Antibody variants against a bacterial lactoylglutathione lyase

Our target was a bacterial lactoylglutathione lyase, with this sequence: MLRTDHVALPVSDMDEAIKFYVEKLGLPLLSREVDPVQQEEFTFLALEGGNLELLKSLAHPFEKPQLKPPYCPHLALATEDMTATLKLIEEQHLPIVTGPLKIEDKVTWLYIADPDNNVIEFVQWLAQ

The starting binder was an antibody Fv, with these heavy and light chains: VH: EVTLKESGPALVKPTQTLTLTCTFSGFSLDVKGDGVGWIRQPPGKALEWLANIKSNDEKNYNPSLKNRLTISKDTSKNQVVLTMTNMDPVDTATYYCARAASGFFYVWGQGTMVTVSS VL: DIQMTQSPSSLSASVGDRVTITCLASEDIKGWLAWYQQKPGKAPKLLIYAALALQSGVPSRFSGSGSGTDYTLTISSLQPEDFATYYCQQAYSSSLTFGGGTKVEIK

The two are predicted to dock like this:
């Protein structure tokens, strides 16, 4: 049976990415390794049900994507308290791309950008 | 911020055992891929690697000094200890500890000078 | 043990010069190569890791190149603060080795 192992996001500077995801977002740091043969640096952070991989190419220049609708690809993280999440965003000065958005009585969500314009969604599903 | 600091005696007599402690902050040895290494530098000479210890307790030693070196860690104290036996005047050097990852030394301590003389 | 041979052992250069330092490994080290800068009385500072990767906070005038046994550190336009000794180091084997160093002096 297939299960989630990880999702990878490209990053241009591993120290800055770790600052964003570990220090500001509070994701636990599991490992950080370099593979000079493949010319990659990769960092694993813990999520529930799998991991987040931050992946830096050492051989290729990074090209920062444009932020435009529909803001894909993105990683969505569920929150049980959107008010607390918005407070975290404000306190850590995380750049909001768009939102908060909602479908009445169903869901609220918003998008932020990391330093490399990877889009992160925070989503809260309302119990119905 | 990552910092490391070496501590131990400044003067050792020949044949004695040197014990150096590296105390660090800003990282811990429970992350896969993290480690601490020891490097020395005699006055006016090149850098010489001594030993590394990784978070999984894997240890690697300079083969020319292997019989004289022991490296260990205390993860709860953020400390790594290097012991070097049978010191000789040629071992006079500045001793550095450094954060190691994948065998590269990312952040270095300020170093401690150890003189071996009668 | 993998022997690392740096050349030249010293060089003199003027501010603004392009400087290259080479490091030869006794066997293929597959890009497992770092470059360090050391100023007198100071600890070494990592510049380049994995042959090509610039460490955070290091100026872009520093670059690494090479593969196999032959590696190069380049300073595109030498600055006054770049006068130092430079070391290469391989991490391919579990027995780590440094080059002998290259001292860069002001002409």

All structures and binding effects here came from model predictions, so experiments might show something different. Residues are numbered sequentially along each chain, not by an antibody scheme.

Let's begin with the site. The target offered strand residues Leu30 through Val34, Gln39, Glu41 and Lys56, loop residues Asp13, Leu29, Pro36, Val37 and Leu58, and helical Asp15 and Glu16. In the starting design, heavy Lys32 in CDR-H1 formed backbone-to-backbone hydrogen bonds with target Leu30 and Arg32, while CDR-H3 lay by target Arg32, Val34 and Pro36. The light chain also met Pro36 and reached across to the target's Leu58, Asp13 and Asp15. Each design was made from the best design so far and compared with it.

Versus the starting design, light S56F was predicted to bind worse. This CDR-L2 serine had hydrogen-bonded to target Asp13 and rested against Asp15. With phenylalanine, the antibody could not be placed reliably, so there were no new contacts to read. Presumably a nonpolar ring with no hydroxyl was a poor partner for that acidic patch.

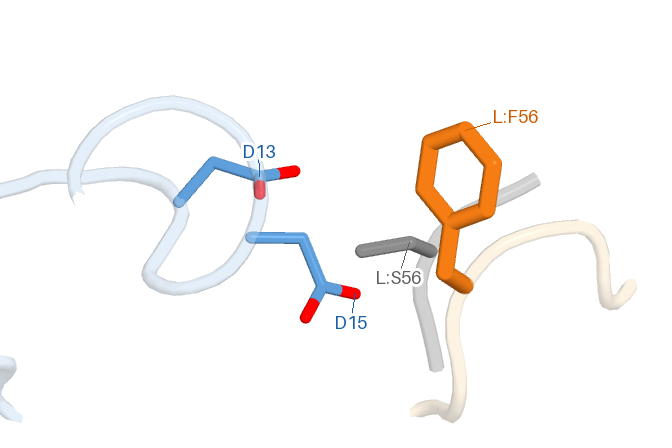
Light S56F beside target Asp13 and Asp15, with the old side chain in gray, the new one in orange and target residues in blue. Throughout, dashed lines are the polar contacts of just the one model drawn; some don't hold up in repeat predictions, and the text doesn't count them.

Predicted affinity following light A50Y turned out lower. The small CDR-L2 alanine had sat against target Pro36, and the tyrosine variant gave no trustworthy binding geometry. A ring may simply have been too large for a space that suited a methyl group. Alanine stayed.

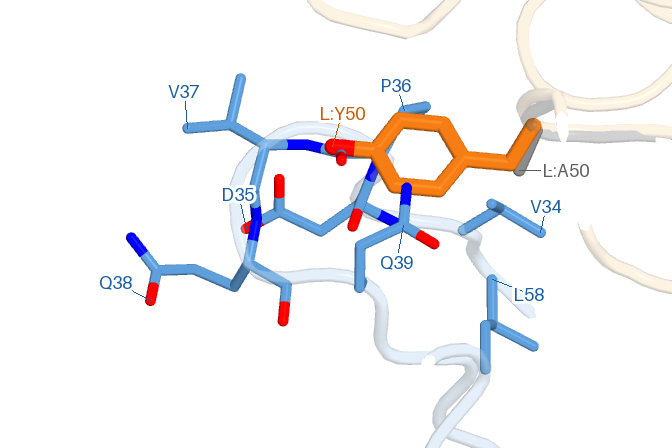
Light A50Y laid onto the earlier design's pose, with target Val34 through Gln39 and Leu58.

Scoring heavy A101I suggested far better binding to the target. Alanine at this CDR-H3 position had made no lasting contact, whereas isoleucine packed against target Arg32. Nearby, heavy Ser102 and Phe104 both gained packing with target Val34, although light Ser56 lost its contact with target Asp15. Remember that arginine has a hydrocarbon stretch beneath its charged tip. The isoleucine probably used that surface and helped settle the loop against the strand. This became the best design so far.

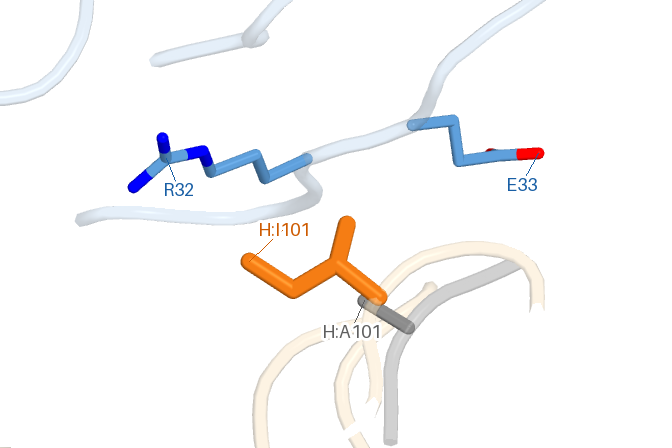
Heavy A101I with target Arg32 and Glu33.

When that design was given heavy V31Q, it was predicted to bind far less strongly. The CDR-H1 valine had nestled against target Leu29 and Ser31, right beside the backbone pairing made by heavy Lys32. Glutamine left the placement uncertain. My reading is that a longer, polar side chain could not replace that compact hydrophobic contact.

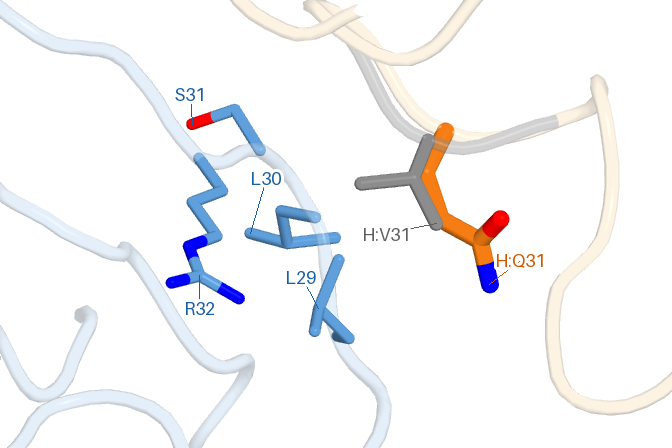
Heavy V31Q with target Leu29, Leu30, Ser31 and Arg32.

Against the best design so far, heavy V31L + light W32G + light L52Y bound far worse in the prediction. Beforehand, heavy Val31 had met target Leu29 and Ser31, light Trp32 in CDR-L1 had covered target Pro36, and light Leu52 in CDR-L2 had grazed target Gln39. No dependable complex emerged afterward. Aromatic rings pack well on proline, so losing the tryptophan was a plausible cost, but any of the three mutations could have contributed.

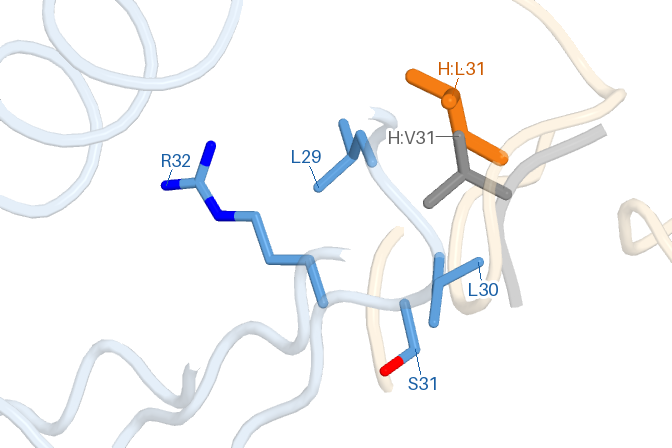
Heavy V31L laid onto the earlier design's pose, with target Leu29 through Arg32.

Computed affinity after heavy F104E + light G31A + light A53L came out far lower. Heavy Phe104 in CDR-H3 had lain against target Val34 and Pro36, light Gly31 in CDR-L1 had just reached that proline, and light Ala53 in CDR-L2 had touched target Leu58. The variant's own contacts could not be established. Putting a carboxylate against a nonpolar surface looked costly, though crowding from the other two mutations was also possible.

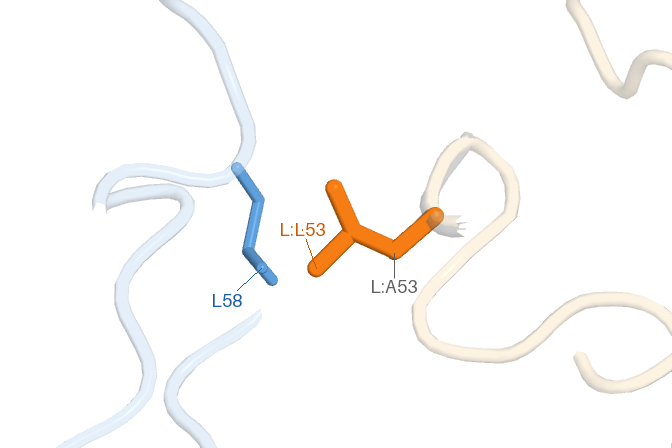
Light A53L laid onto the earlier design's pose, next to target Leu58.

The calculation for light Y49K pointed to far poorer binding. Although it was a framework residue, this tyrosine had packed against target Val34, Glu41 and Leu58 and hydrogen-bonded to Glu41 and Lys56. You might imagine lysine pairing with the glutamate, but no convincing arrangement appeared. A flexible charged chain apparently could not stand in for a broad ring carrying a hydroxyl, and the tyrosine was kept.

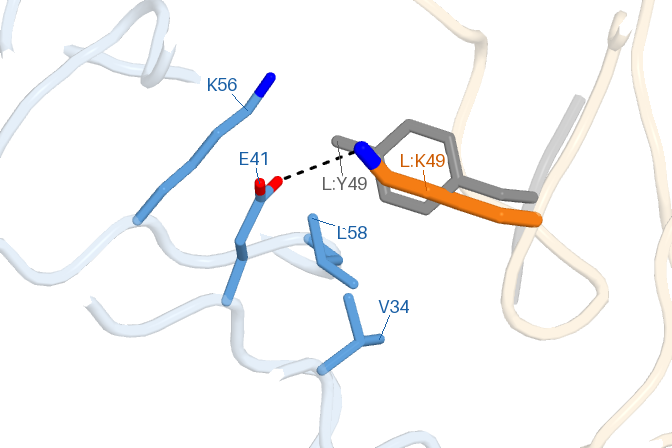
Light Y49K among target Val34, Glu41, Lys56 and Leu58.

With heavy G33T + heavy S102V + light G31W, the antibody was expected to bind much less strongly. Heavy Gly33 in CDR-H1 had skimmed target Arg32 and Glu33, and light Gly31 had skimmed target Pro36. Heavy Ser102 in CDR-H3 had packed against target Val34 and hydrogen-bonded to its backbone. Valine's side chain cannot make that bond, and replacing glycines adds bulk and restricts the backbone. With no reliable structure and three changes at once, those explanations could not be separated.

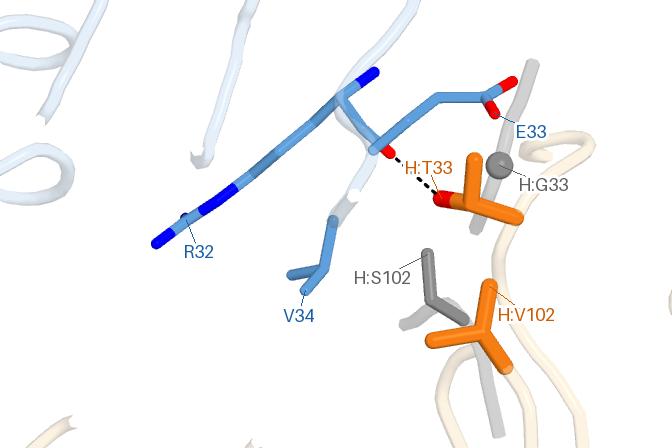
Heavy S102V and heavy G33T with target Arg32, Glu33 and Val34.

Compared with the best design so far, which still carried only heavy A101I, heavy D34L was predicted to bind better. This CDR-H1 position only brushed target Arg32, both as aspartate and as leucine, so the contacts did not explain the gain. Perhaps leucine was easier to shield from water than a carboxylate without a firm salt bridge. The mutation was carried forward.

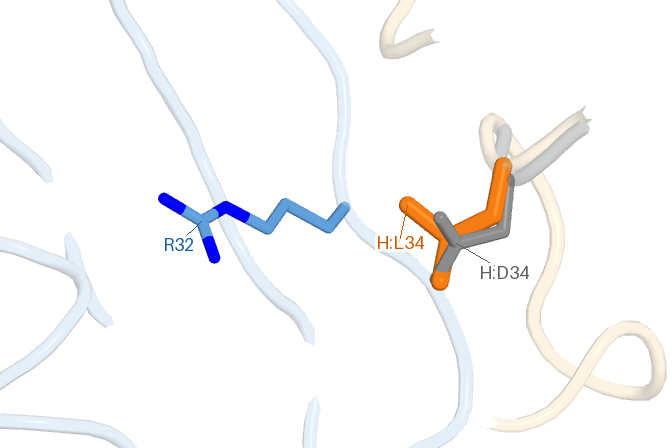
Heavy D34L near target Arg32.

Modelled affinity following heavy K32I + heavy Y106D + light Y49H was lower. Heavy Ile32 kept the backbone hydrogen bonds to target Leu30 and Arg32, along with the packing on Ser31. In CDR-H3, heavy Asp106 lost the tyrosine's faint contact with target Val34. Light His49 still met Val34, but lacked the packing on target Leu58 and the hydrogen bond to Glu41. That was the most visible loss and agreed with the lysine result at light 49, although this design did not isolate it.

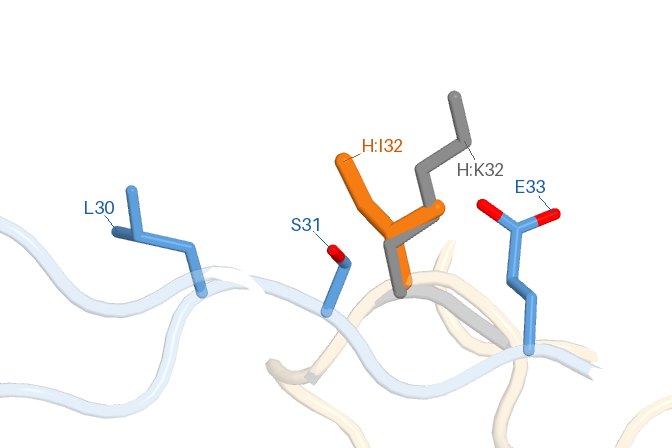
Heavy K32I with target Leu30, Ser31 and Glu33.

Scoring heavy L34Y + heavy I101V + heavy Y106F suggested roughly unchanged binding. Heavy Tyr34 now packed against target Leu29 and Arg32, heavy Val101 kept the contact with that arginine, and heavy Phe106 grazed it in place of target Val34. Elsewhere, light Tyr49 gained packing on target Glu41, and light Gln55 gained a hydrogen bond to target Asp15. Added contacts, then, did not guarantee a better prediction. Gains and losses may have cancelled, and these mutations were not kept.

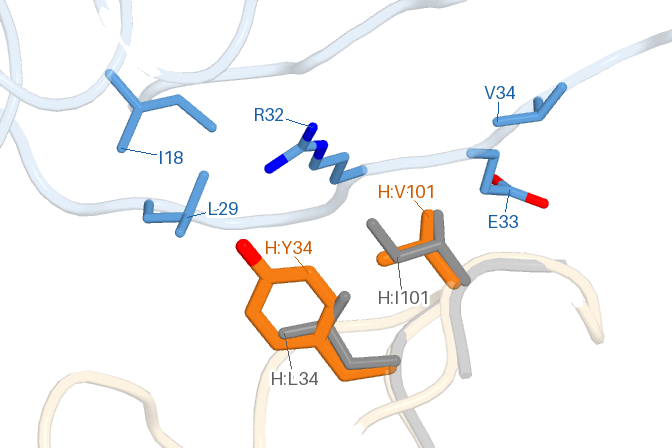
Heavy I101V and heavy L34Y with target Ile18, Leu29 and Arg32 through Val34.

Given heavy S102T, the antibody was expected to bind about as strongly as before. Threonine preserved both the hydrogen bond to the backbone of target Val34 and the packing against it. There seemed to be room for an extra methyl group with the hydroxyl retained, but no clear reward, so serine stayed.

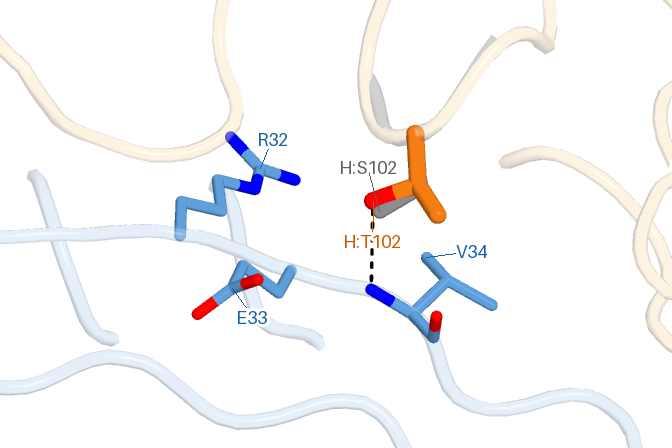
Heavy S102T alongside target Arg32, Glu33 and Val34.

Versus the best design so far, light A53E was computed to bind far worse. Like alanine, the glutamate packed against target Leu58, and it even formed a salt bridge with Lys56. Meanwhile, the backbone hydrogen bond from light Ala50 to target Gln39 disappeared. Accommodating a larger, charged residue may have shifted CDR-L2 and cost more than the salt bridge returned. Alanine was retained.

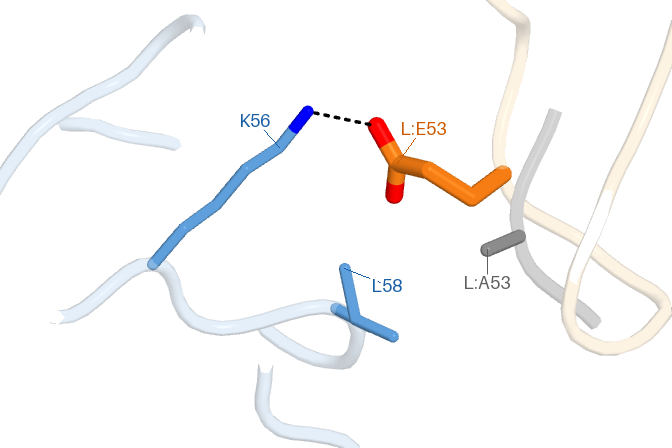
Light A53E with target Lys56 and Leu58.

Predicted affinity following heavy Y106D + light G31N + light S56R turned out higher. Light Ser56 had by now been only in marginal contact with target Asp13, whereas arginine formed salt bridges with Asp13 and Glu16 and packed against Asp15 and Glu16. Light Asn31 rested on target Pro36, which glycine had hardly reached. Heavy Asp106 made no stable contact, and heavy Lys32 gained packing on target Glu33. Matching the acidic patch with a positive charge was an appealing explanation, consistent with phenylalanine's poor showing there, but the result belonged to all three mutations, and all were kept.

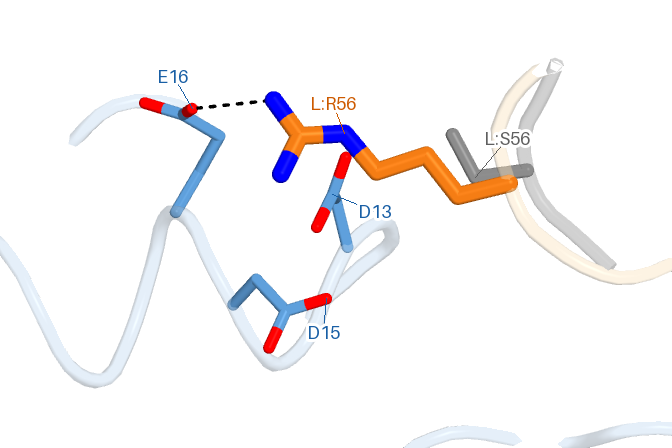
Light S56R with target Asp13, Asp15 and Glu16.

That design was the best overall, predicted to bind far better than the start. It carried heavy D34L + heavy A101I + heavy Y106D + light G31N + light S56R, and its interface was modelled with confidence.

Here is its sequence: VH: EVTLKESGPALVKPTQTLTLTCTFSGFSLDVKGLGVGWIRQPPGKALEWLANIKSNDEKNYNPSLKNRLTISKDTSKNQVVLTMTNMDPVDTATYYCARAISGFFDVWGQGTMVTVSS VL: DIQMTQSPSSLSASVGDRVTITCLASEDIKNWLAWYQQKPGKAPKLLIYAALALQRGVPSRFSGSGSGTDYTLTISSLQPEDFATYYCQQAYSSSLTFGGGTKVEIK

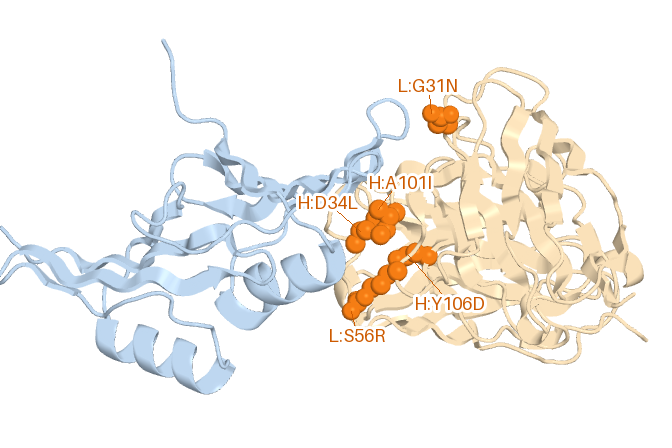
The whole final complex, with the target in pale blue, the binder in pale orange and side chains that differ from the start as orange spheres.

So what did this target want from a binder? Along the target strand around Arg32, the predictions favored backbone pairing through heavy 32, flanked by hydrophobic side chains: valine at heavy 31, leucine rather than aspartate at heavy 34, and above all isoleucine rather than alanine at heavy 101. Around target Val34 and Pro36, the better designs kept a small hydroxyl-bearing residue at heavy 102 and aromatic rings at heavy 104 and light 32, although those rings were only replaced in combinations. Tyrosine was favored at light 49, where it joined packing with a hydrogen bond to target Glu41. At the acidic patch, the favored combination supplied arginine at light 56.

The predictions argued against enlarging the alanines at light 50 and 53, putting phenylalanine against the acidic patch, and trading nonpolar packing at heavy 31 or light 49 for a flexible polar side chain. They favored designs that added contacts while leaving this central fit intact.